A glutamate on one helix of the target, a DUF4242 domain-containing protein from an Actinomycetes bacterium, lies between a phenylalanine and an arginine of the starting antibody Fv. Every structure and outcome here is computed, and none has been measured experimentally.

Target sequence: MFVPRYLVQRNFGRVDDEHMKIRSTRSTELIDNQFTDIFWEHSHVVTTPDGDVKTFCIYRSPNEALVHEHAEALGGHTIEAIFEIGGDVEPADFRKH

Starting Fv: VH: EVQLQQSGAELVKAGASVKLSCPASGLTLAKQFLHWVKQRPEQGLEWIGRISGYSGETKFDPKFQGKATITADTSSNTAYLQLSSLTSEDTAVYYCARSQDGAIDYWGQGTTLTVSS VL: DIQMTQSSSSFSVSLGDRVTITCKATEDVYLNVAWYQQKPGSAPRLLISGASLLHTGVPSRFSGSGSGKDYTLSITSLQTEDVATYYCQQSYGETLTFGGGTKLEIK

This is the structural model for those sequences.
């Protein structure tokens, strides 16, 4: 049975690298100890022109509720969007061999 | 516009139970974390507990376990706080409030509960 | 449970002052601190989340800082509308707890 995948867009505001390190460490602690049914695949971190730090995180989770409850426990950001991922495409899928 | 329009003042006898309501508009309770906070006259804030609109799961401060019950009715978009075995210590203002990211960012106006002997 | 202590229950202040309110947790809370303002007869209002993130619509004269167990709320150039009671709150533990509050009074 496949576990759903979610793309989670978060806004942490104008924070520095040390703050983000603390948040990232907290996220792994939560997943390892409390949200053990969530698997964190990876995240993309960006800084917007306005100086906000945003992340685009990919999680496997049995349901969206756990993603929101993990975010509540993580703190220090807002969720701007959550999407269930329907699939991936890569250039190799469309290239000749 | 988001609103948490709490029910009006309640006067209740000691030993009874009460159920306070928190109808919401401008937000869907099924997609919120909703908290109840107690404030006795001229006292500080006490967190009672919260319900996850996503899963229905509740968390409580140990002081309120067995005393408080938190529910939400998604069809009426209303959260409830039930308090049992009322004493004078339960006389307080009770706030319902919404959180994101662990901070409570939207508060109802509060319901005053008075417990008479 | 994690307890939050605000060591001063009140401050006498003057308009235009810089005011610093402190809050100490019984254990590290890793930036999971919020600050609230409450005026008599009103519900609390969120000022700061995540130790340092200014909530939308809150004047920039408010700021938050801290780490570990020790957190502060600062108000620069105090205004008349800032006379209120201020609460810290931690969300790191299994339960949320508030500090006892600090009331600002005009001299």
């Amino acid at each position: 049975m496949f576990v759903p995948r979610y793309l989670v867009q978060r806004n942490f505001g104008r924070v520095d690298d040390e703050h983000m390190k603390i948040r990232s460490t907290r996220s792994t602690e939560l997943i390892d100890n409390q949200f053990t049914d969530i698997f964190w695949e990876h995240s993309h971190v960006v800084t917007t022109p306005d100086g906000d730090v945003k992340t685009f995180c990919i999680y496997r989770s049995p349901n969206e509720a756990l993603v929101h409850e993990h975010a509540e426990a993580l703190g220090g950001h807002t969720i701007e969007a959550i999407f269930e991922i329907g699939g991936d495409v890569e250039p190799a899928d469309f290239r000749k061999h | 516009e988001v609103q948490l329009q709490q029910s009006g003042a309640e006067l209740v006898k000691a030993g009874a139970s009460v159920k306070l309501s928190c109808p919401a508009s401008g937000l869907t309770l099924a997609k919120q974390f909703l908290h109840w906070v107690k404030q006795r006259p001229e006292q500080g804030l006490e967190w009672i507990g919260r319900i996850s609109g996503y899963s229905g799961e509740t968390k409580f401060d140990p002081k309120f376990q067995g005393k408080a019950t938190i529910t939400a009715d998604t069809s009426s978009n209303t959260a409830y706080l039930q308090l049992s075995s009322l004493t004078s210590e339960d006389t307080a203002v009770y706030y319902c409030a919404r959180s994101q990211d662990g901070a409570i960012d939207y508060w109802g106006q509060g319901t005053t509960l008075t417990v008479s002997s | 449970d994690i307890q939050m202590t605000q060591s001063s229950s009140s401050f006498s202040v003057s308009l235009g002052d810089r005011v610093t309110i402190t809050c100490k947790a019984t254990e590290d809370v890793y930036l999971n601190v919020a600050w609230y303002q409450q005026k008599p007869g009103s519900a609390p209002r969120l000022l700061i989340s995540g130790a340092s993130l200014l909530h939308t619509g809150v004047p920039s004269r408010f700021s938050g800082s801290g780490s570990g167990k020790d957190y502060t709320l600062s108000i620069t150039s105090l205004q008349t509308e800032d006379v209120a009671t201020y609460y810290c709150q931690q969300s790191y533990g299994e339960t949320l707890t508030f500090g006892g509050g600090t009331k600002l009074e005009i001299k």

Heavy and light chain residues carry the prefixes H: and L:, and target residues carry none. Numbering is sequential along each chain.

The glutamate is Glu72. Initially the heavy chain covers its helix from Ala65 onward and reaches His77 in the adjoining loop. The light chain meets Val15 and a second helix bearing His19, Ile22, Arg23 and Arg26. Each candidate modifies the incumbent, the best design so far.

## Candidate 1

Prediction places H:Gln32Glu, H:Gln100Lys, H:Asp101Thr and L:Ser52Tyr together above the starting design. In CDR-H3, H:Thr101 keeps the aspartate's packing on His77 and adds hydrogen bonds to Glu72 and the His77 backbone. H:Ser99 and H:Gly102 also bond to Glu72, which loses its salt bridge with H:Arg50. Removing a negative charge near this glutamate plausibly helps.

In CDR-L2, where serine only grazed His19, L:Tyr52 packs on Val15 and His19 and bonds to the Phe12 backbone. H:Lys100 merely brushes Glu72, and H:Glu32 makes no steady contact. No single change can be credited, and all four carry forward.

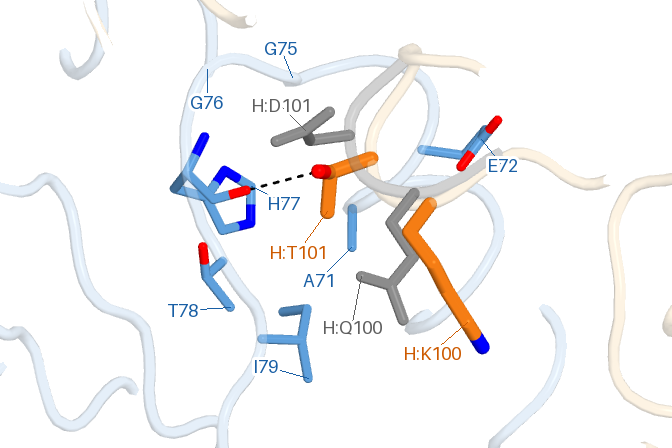
H:Asp101Thr and H:Gln100Lys near Glu72 and His77, with old side chains gray, new ones orange and target residues blue. Only one of the repeated predictions is pictured each time, with dashes for its possible hydrogen bonds; the discussion ignores those that don't recur across predictions.

## Candidate 2

When L:Leu96Trp is applied, predicted binding strengthens. Leucine at this CDR-L3 position has no steady target contact, whereas the larger indole reaches Glu72. Backbone bonds also appear from H:Thr101 to Gly76 and from L:Gly50 to Arg23, and L:Leu31 packs on Arg23. Tryptophan may fill spare room and settle the neighbouring loops. It joins the incumbent.

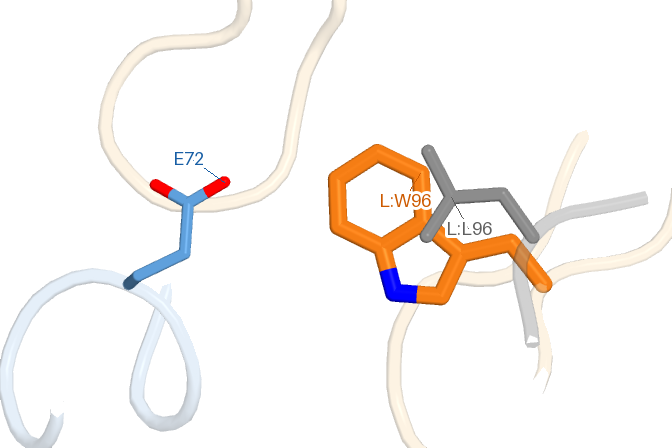
L:Leu96Trp beside Glu72.

## Candidate 3

The combination H:Phe33Asp, H:Tyr54Asp and H:Lys100Arg is classed as strongly affinity-reducing in the prediction. No reliable binding arrangement emerges, so the new contacts are unknown. In the incumbent, H:Phe33 of CDR-H1 lies on His68, Glu69 and Glu72, H:Tyr54 of CDR-H2 covers Ala65 and His68, and H:Lys100 skims Glu72. Replacing both rings with carboxylates probably removes packing and repels the acidic helix. The incumbent stands.

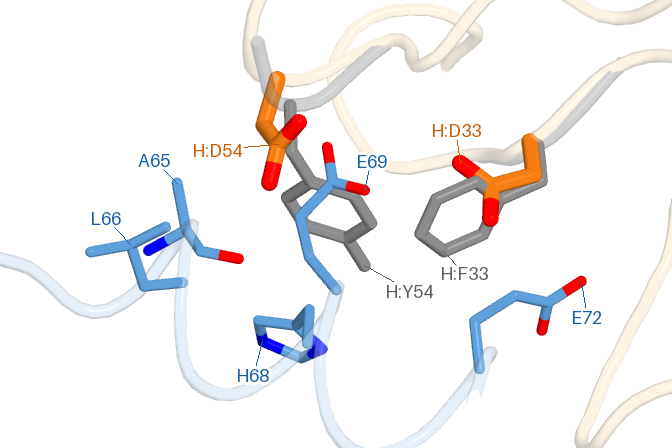
H:Tyr54Asp and H:Phe33Asp near His68, Glu69 and Glu72, with the variant laid onto the earlier design's pose.

## Candidate 4

Were the binder to take on H:Phe33Leu, the expected result would be a loss of binding. Leucine retains packing on Glu72 but gives up His68 and Glu69. The bonds from H:Ser99 and H:Gly102 to Glu72 also disappear. Hydrophobicity alone seems insufficient here, as the broad ring may both cover the helix and support CDR-H3. Phenylalanine stays.

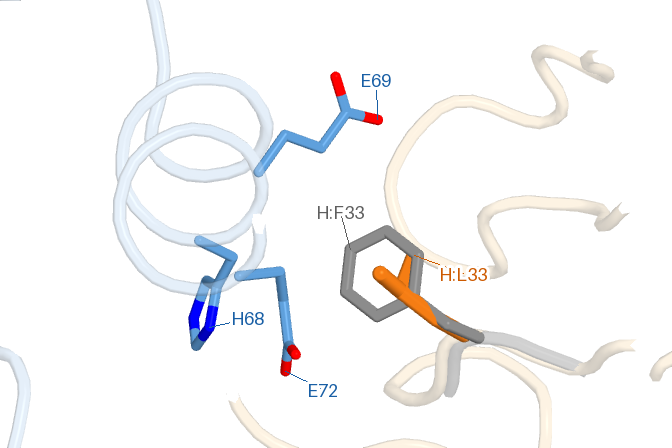
H:Phe33Leu with His68, Glu69 and Glu72.

## Candidate 5

After L:Gly50Arg, the modelled binder holds the target far more loosely than the incumbent does. The glycine's backbone bond to Arg23 gives way to arginine bonds with the backbones of Asn11, Phe12 and Gly76, and packing on Gly76 and His77. However, H:Thr101 loses its contacts with Ala71 and Gly76, and L:Leu31 its packing on Arg23. The long side chain probably crowds this junction, at a cost its new bonds cannot repay. Glycine is retained.

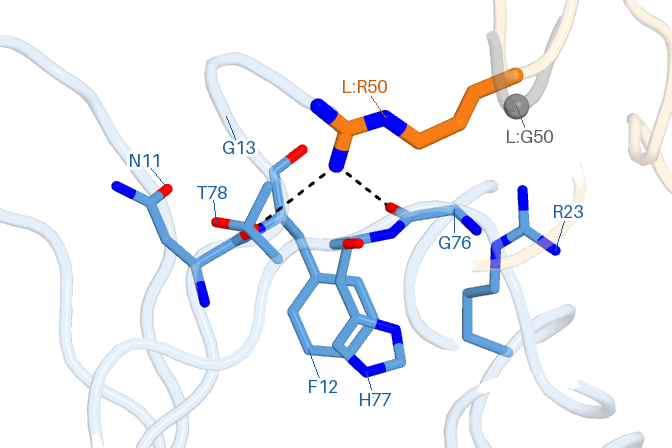
L:Gly50Arg among Asn11, Phe12, Arg23, Gly76 and His77.

## Candidate 6

The L:Tyr52Phe variant is predicted to perform worse than the incumbent. The ring still packs on Val15 and also meets His19, but without a hydroxyl it cannot bond to the Phe12 backbone. L:Leu31 also loses its packing on Arg23. Since only the hydroxyl differs, it likely anchors the ring usefully, and tyrosine remains.

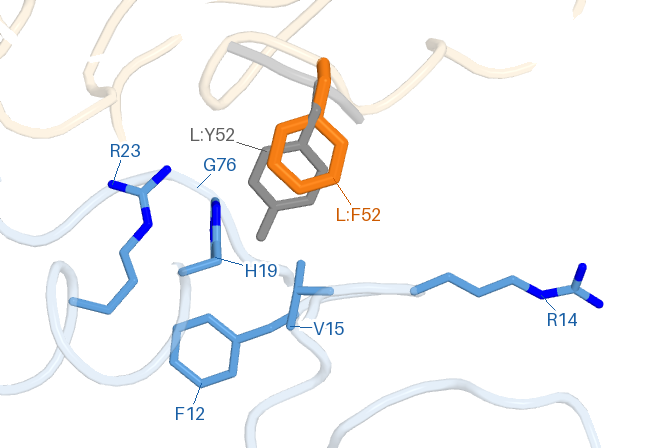
L:Tyr52Phe near Phe12, Val15 and His19.

## Candidate 7

The computed ranking puts L:Tyr30Leu, L:Leu31Trp and L:Gly93Ser together above the incumbent. In CDR-L1, L:Leu30 keeps the tyrosine's packing on Ile22 and adds Arg26. L:Trp31 covers His19, Ile22 and Arg23, as leucine did, but with a broader surface. Position 93 of CDR-L3 has no steady contact before or after.

Backbone bonds to Arg23 from L:30, L:31 and L:Gly50 are lost, while L:Tyr52 gains a bond to His19 and L:Tyr92 another to Arg26. Better packing along this helix may outweigh the losses, although the changes are not separated. All three enter the incumbent.

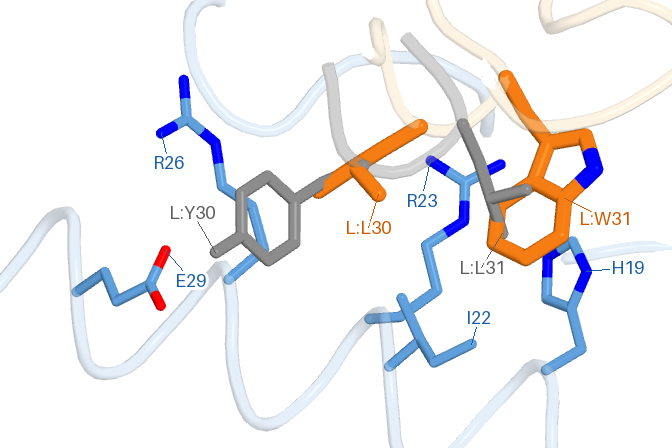
L:Leu31Trp and L:Tyr30Leu along His19, Ile22, Arg23 and Arg26.

## Candidate 8

With L:Glu94Val, predicted binding persists essentially unchanged. The CDR-L3 glutamate hydrogen-bonds to Gln34, which valine only brushes. That bond appears to contribute little, perhaps because water competes for it. The change is not adopted.

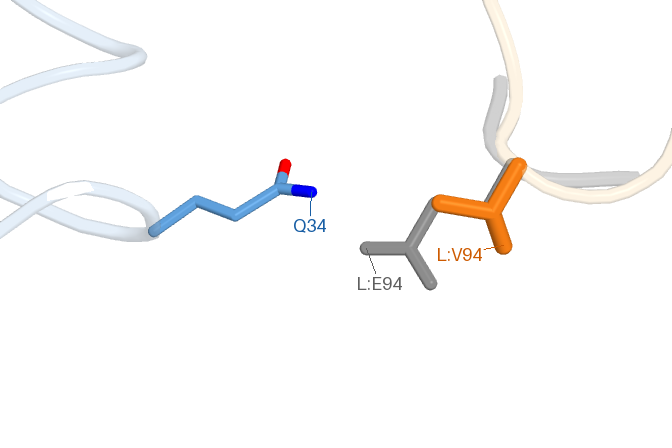
L:Glu94Val beside Gln34.

## Candidate 9

The set L:Leu30Phe, L:Gly50Pro, L:Tyr52Glu and L:Tyr92Gln falls in the class of large predicted affinity losses. L:Phe30 keeps Ile22 and gains a backbone bond to Arg23, but leaves Arg26. L:Gln92 holds Arg26 only through its backbone. L:Glu52 gives up the tyrosine's contacts and just grazes Arg14, while L:Pro50 presses on Gly76, which glycine scarcely met. Reduced aromatic packing and crowding could both contribute. None of these changes is kept.

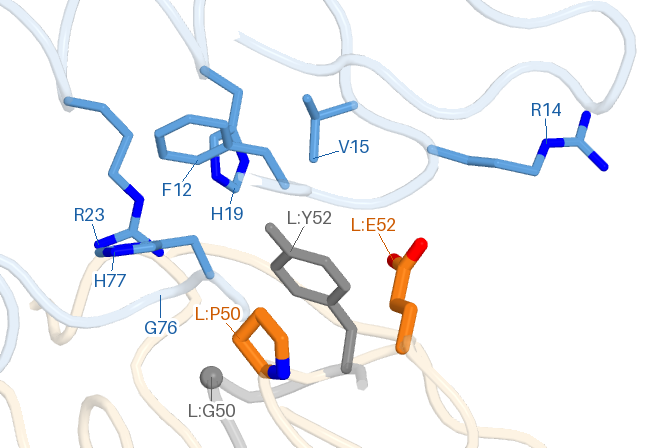
L:Tyr52Glu and L:Gly50Pro near Phe12, Arg14, Val15 and Gly76.

## Candidate 10

Adopting H:Tyr54Ser, L:Trp31Leu, L:Gly50Ala and L:Tyr52Phe would bring a large loss of modelled binding. H:Ser54 loses His68 and hardly reaches Ala65. L:Leu31 regains a backbone bond to Arg23 but packs only on His19. L:Ala50 rests on Gly76, and L:Phe52 lacks the bonds to Phe12 and His19. Contact thins on both helices, which probably adds to the cost of the missing L:Tyr52 hydroxyl. The incumbent is unchanged.

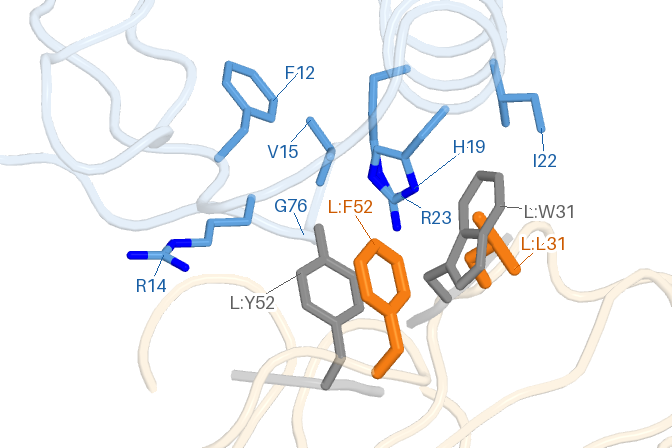
L:Tyr52Phe and L:Trp31Leu near Phe12, Val15, His19, Ile22 and Arg23.

## Candidate 11

After H:Phe33Lys, H:Tyr54Gln, H:Thr101Asn and L:Gly50Asn, the binder is expected to grip far more weakly than the incumbent. Its position on the target is too uncertain to assign contacts. The changes remove both rings from the acidic helix, replace the threonine that holds Glu72 and Gly75 to His77, and add bulk near Gly76. A complementary charge at H:33 does not rescue this combination, which is discarded.

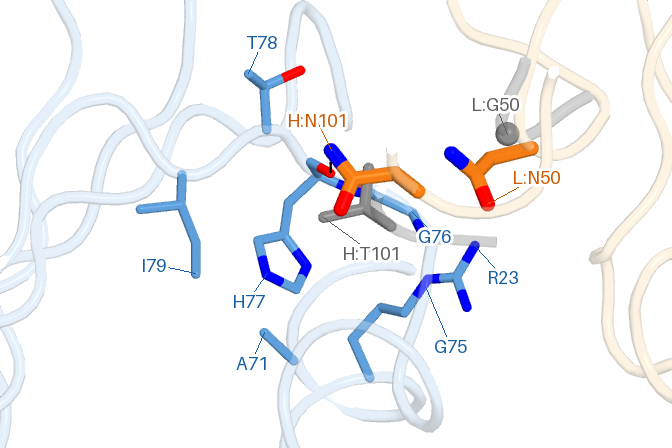
H:Thr101Asn and L:Gly50Asn near Arg23, Gly76 and His77.

## Candidate 12

The variant with H:Phe33Tyr, L:Leu30Tyr and L:Tyr52Leu performs far worse than the incumbent in the prediction. H:Tyr33 bonds to the backbones of His68 and Glu69 but no longer packs on His68, and H:Gly102 releases Glu72. L:Tyr30 keeps Ile22 without Arg26. L:Leu52 loses the tyrosine's hydrogen bonds and scarcely reaches Val15 or His19. These accompanying losses leave the effect of the hydroxyl at H:33 unresolved. Nothing carries forward.

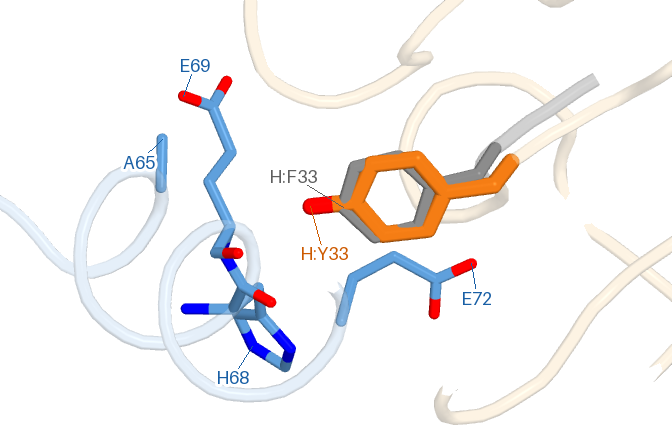
H:Phe33Tyr with His68, Glu69 and Glu72.

## Candidate 13

Modelling ranks H:Ser55Tyr, L:Tyr52Phe and L:Glu94Gln together below the incumbent. In CDR-H2, H:Tyr55 trades the serine's bond to Glu69 for one to Asn63 and packs on Ala65, Leu66 and Glu69. H:Arg50 gains a salt bridge with Glu69, and L:Gln94 preserves the Gln34 bond. L:Phe52 again forfeits its hydrogen bonds, which may suffice to explain the decline, so H:Tyr55 itself is not shown to be harmful. The incumbent remains.

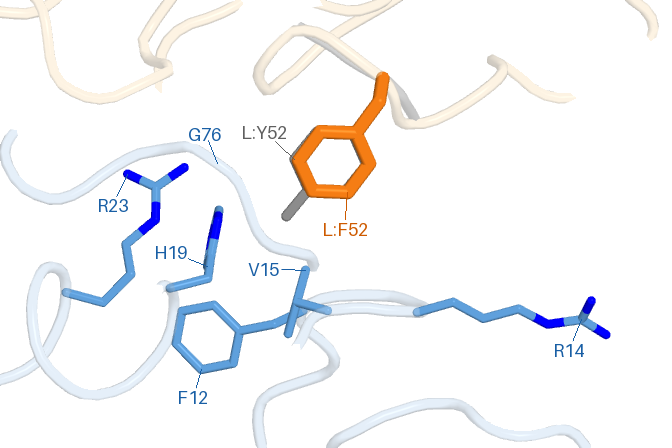
L:Tyr52Phe beside Phe12, Val15 and His19.

## Candidate 14

When H:Ser52Arg, L:Leu30Gly, L:Tyr52Val and L:Leu53Gln are applied, binding is predicted to weaken sharply. H:Arg52 replaces the serine's bond to Glu69 with a salt bridge, although H:Ser55 loses its own bond there. L:Gln53 exchanges packing on His77 for bonds to the Phe12 and Gly76 backbones. L:Gly30 abandons Ile22 and Arg26, and L:Val52 retains only a faint touch on Val15. The new polar contacts apparently cannot offset the lost packing, and the set is dropped.

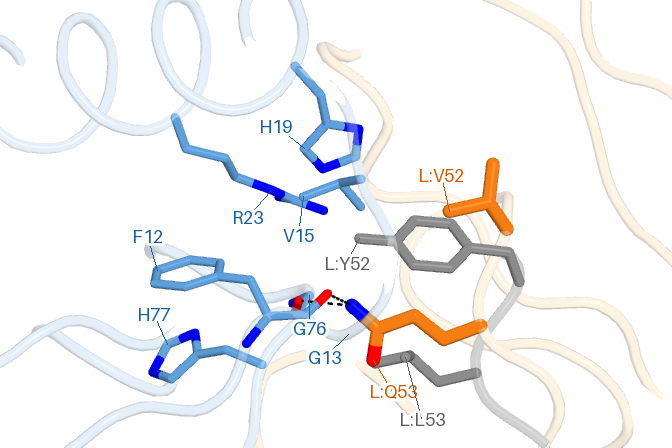
L:Leu53Gln and L:Tyr52Val near Phe12, Val15, Gly76 and His77.

## Candidate 15

Together, H:Ser52Thr, H:Tyr54Asp and H:Ser99Arg are classed as greatly reducing computed affinity. No dependable complex is obtained. The replaced serines bond to Glu69 and Glu72 respectively, and the tyrosine packs on Ala65 and His68. Aspartate may be repelled by the acidic helix, and arginine may be too large for the space at Glu72, but neither idea is tested alone. The incumbent is retained.

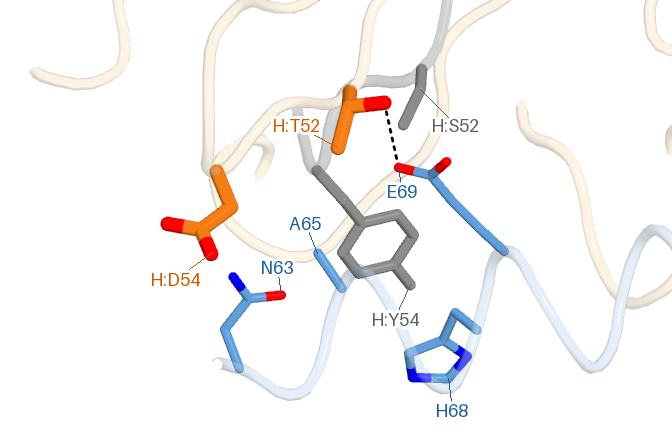
H:Tyr54Asp and H:Ser52Thr near Ala65, His68 and Glu69.

## Final design and site preferences

The best design is candidate 7, which includes the changes of candidates 1 and 2. It is predicted to bind far better than the starting Fv, with a confidently modelled interface.

Final Fv: VH: EVQLQQSGAELVKAGASVKLSCPASGLTLAKEFLHWVKQRPEQGLEWIGRISGYSGETKFDPKFQGKATITADTSSNTAYLQLSSLTSEDTAVYYCARSKTGAIDYWGQGTTLTVSS VL: DIQMTQSSSSFSVSLGDRVTITCKATEDVLWNVAWYQQKPGSAPRLLISGAYLLHTGVPSRFSGSGSGKDYTLSITSLQTEDVATYYCQQSYSETWTFGGGTKLEIK

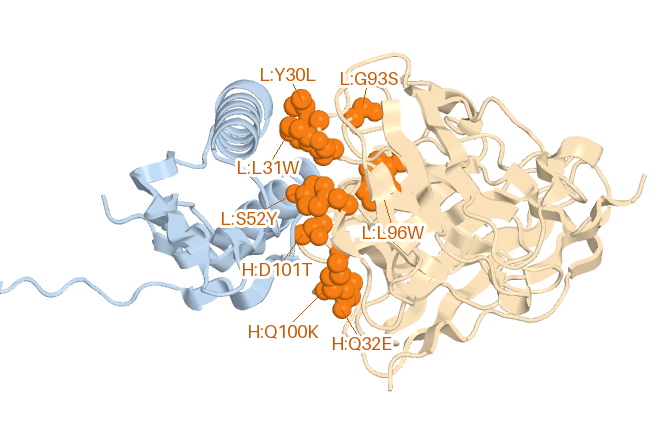
The final complex, with the target pale blue, the binder pale orange and side chains that differ from the start as orange spheres.

On the acidic helix, the predictions favor aromatic cover from H:Phe33 and H:Tyr54, though tyrosine there is only tested in combinations. Small neutral residues supply the hydrogen bonds: H:Ser52 and H:Ser55 to Glu69, and H:Ser99, H:Thr101 and H:Gly102 to Glu72. H:Thr101 also holds the loop from Gly75 to His77. Tryptophan is preferred over leucine at L:96, even though its Glu72 contact is not steady in the final model.

On the other side, the predictions favor L:Leu30, L:Trp31 and L:Tyr92 packed along His19 to Arg26. L:52 calls for tyrosine, with its ring on Val15 and its hydroxyl available to the Phe12 backbone, while L:94 tolerates valine.

The predictions argue against losing the ring at H:33, the hydroxyl at L:52 or the small size of L:Gly50. Less directly, they disfavor carboxylates at H:33 and H:54, and trading established packing for extra polar contacts.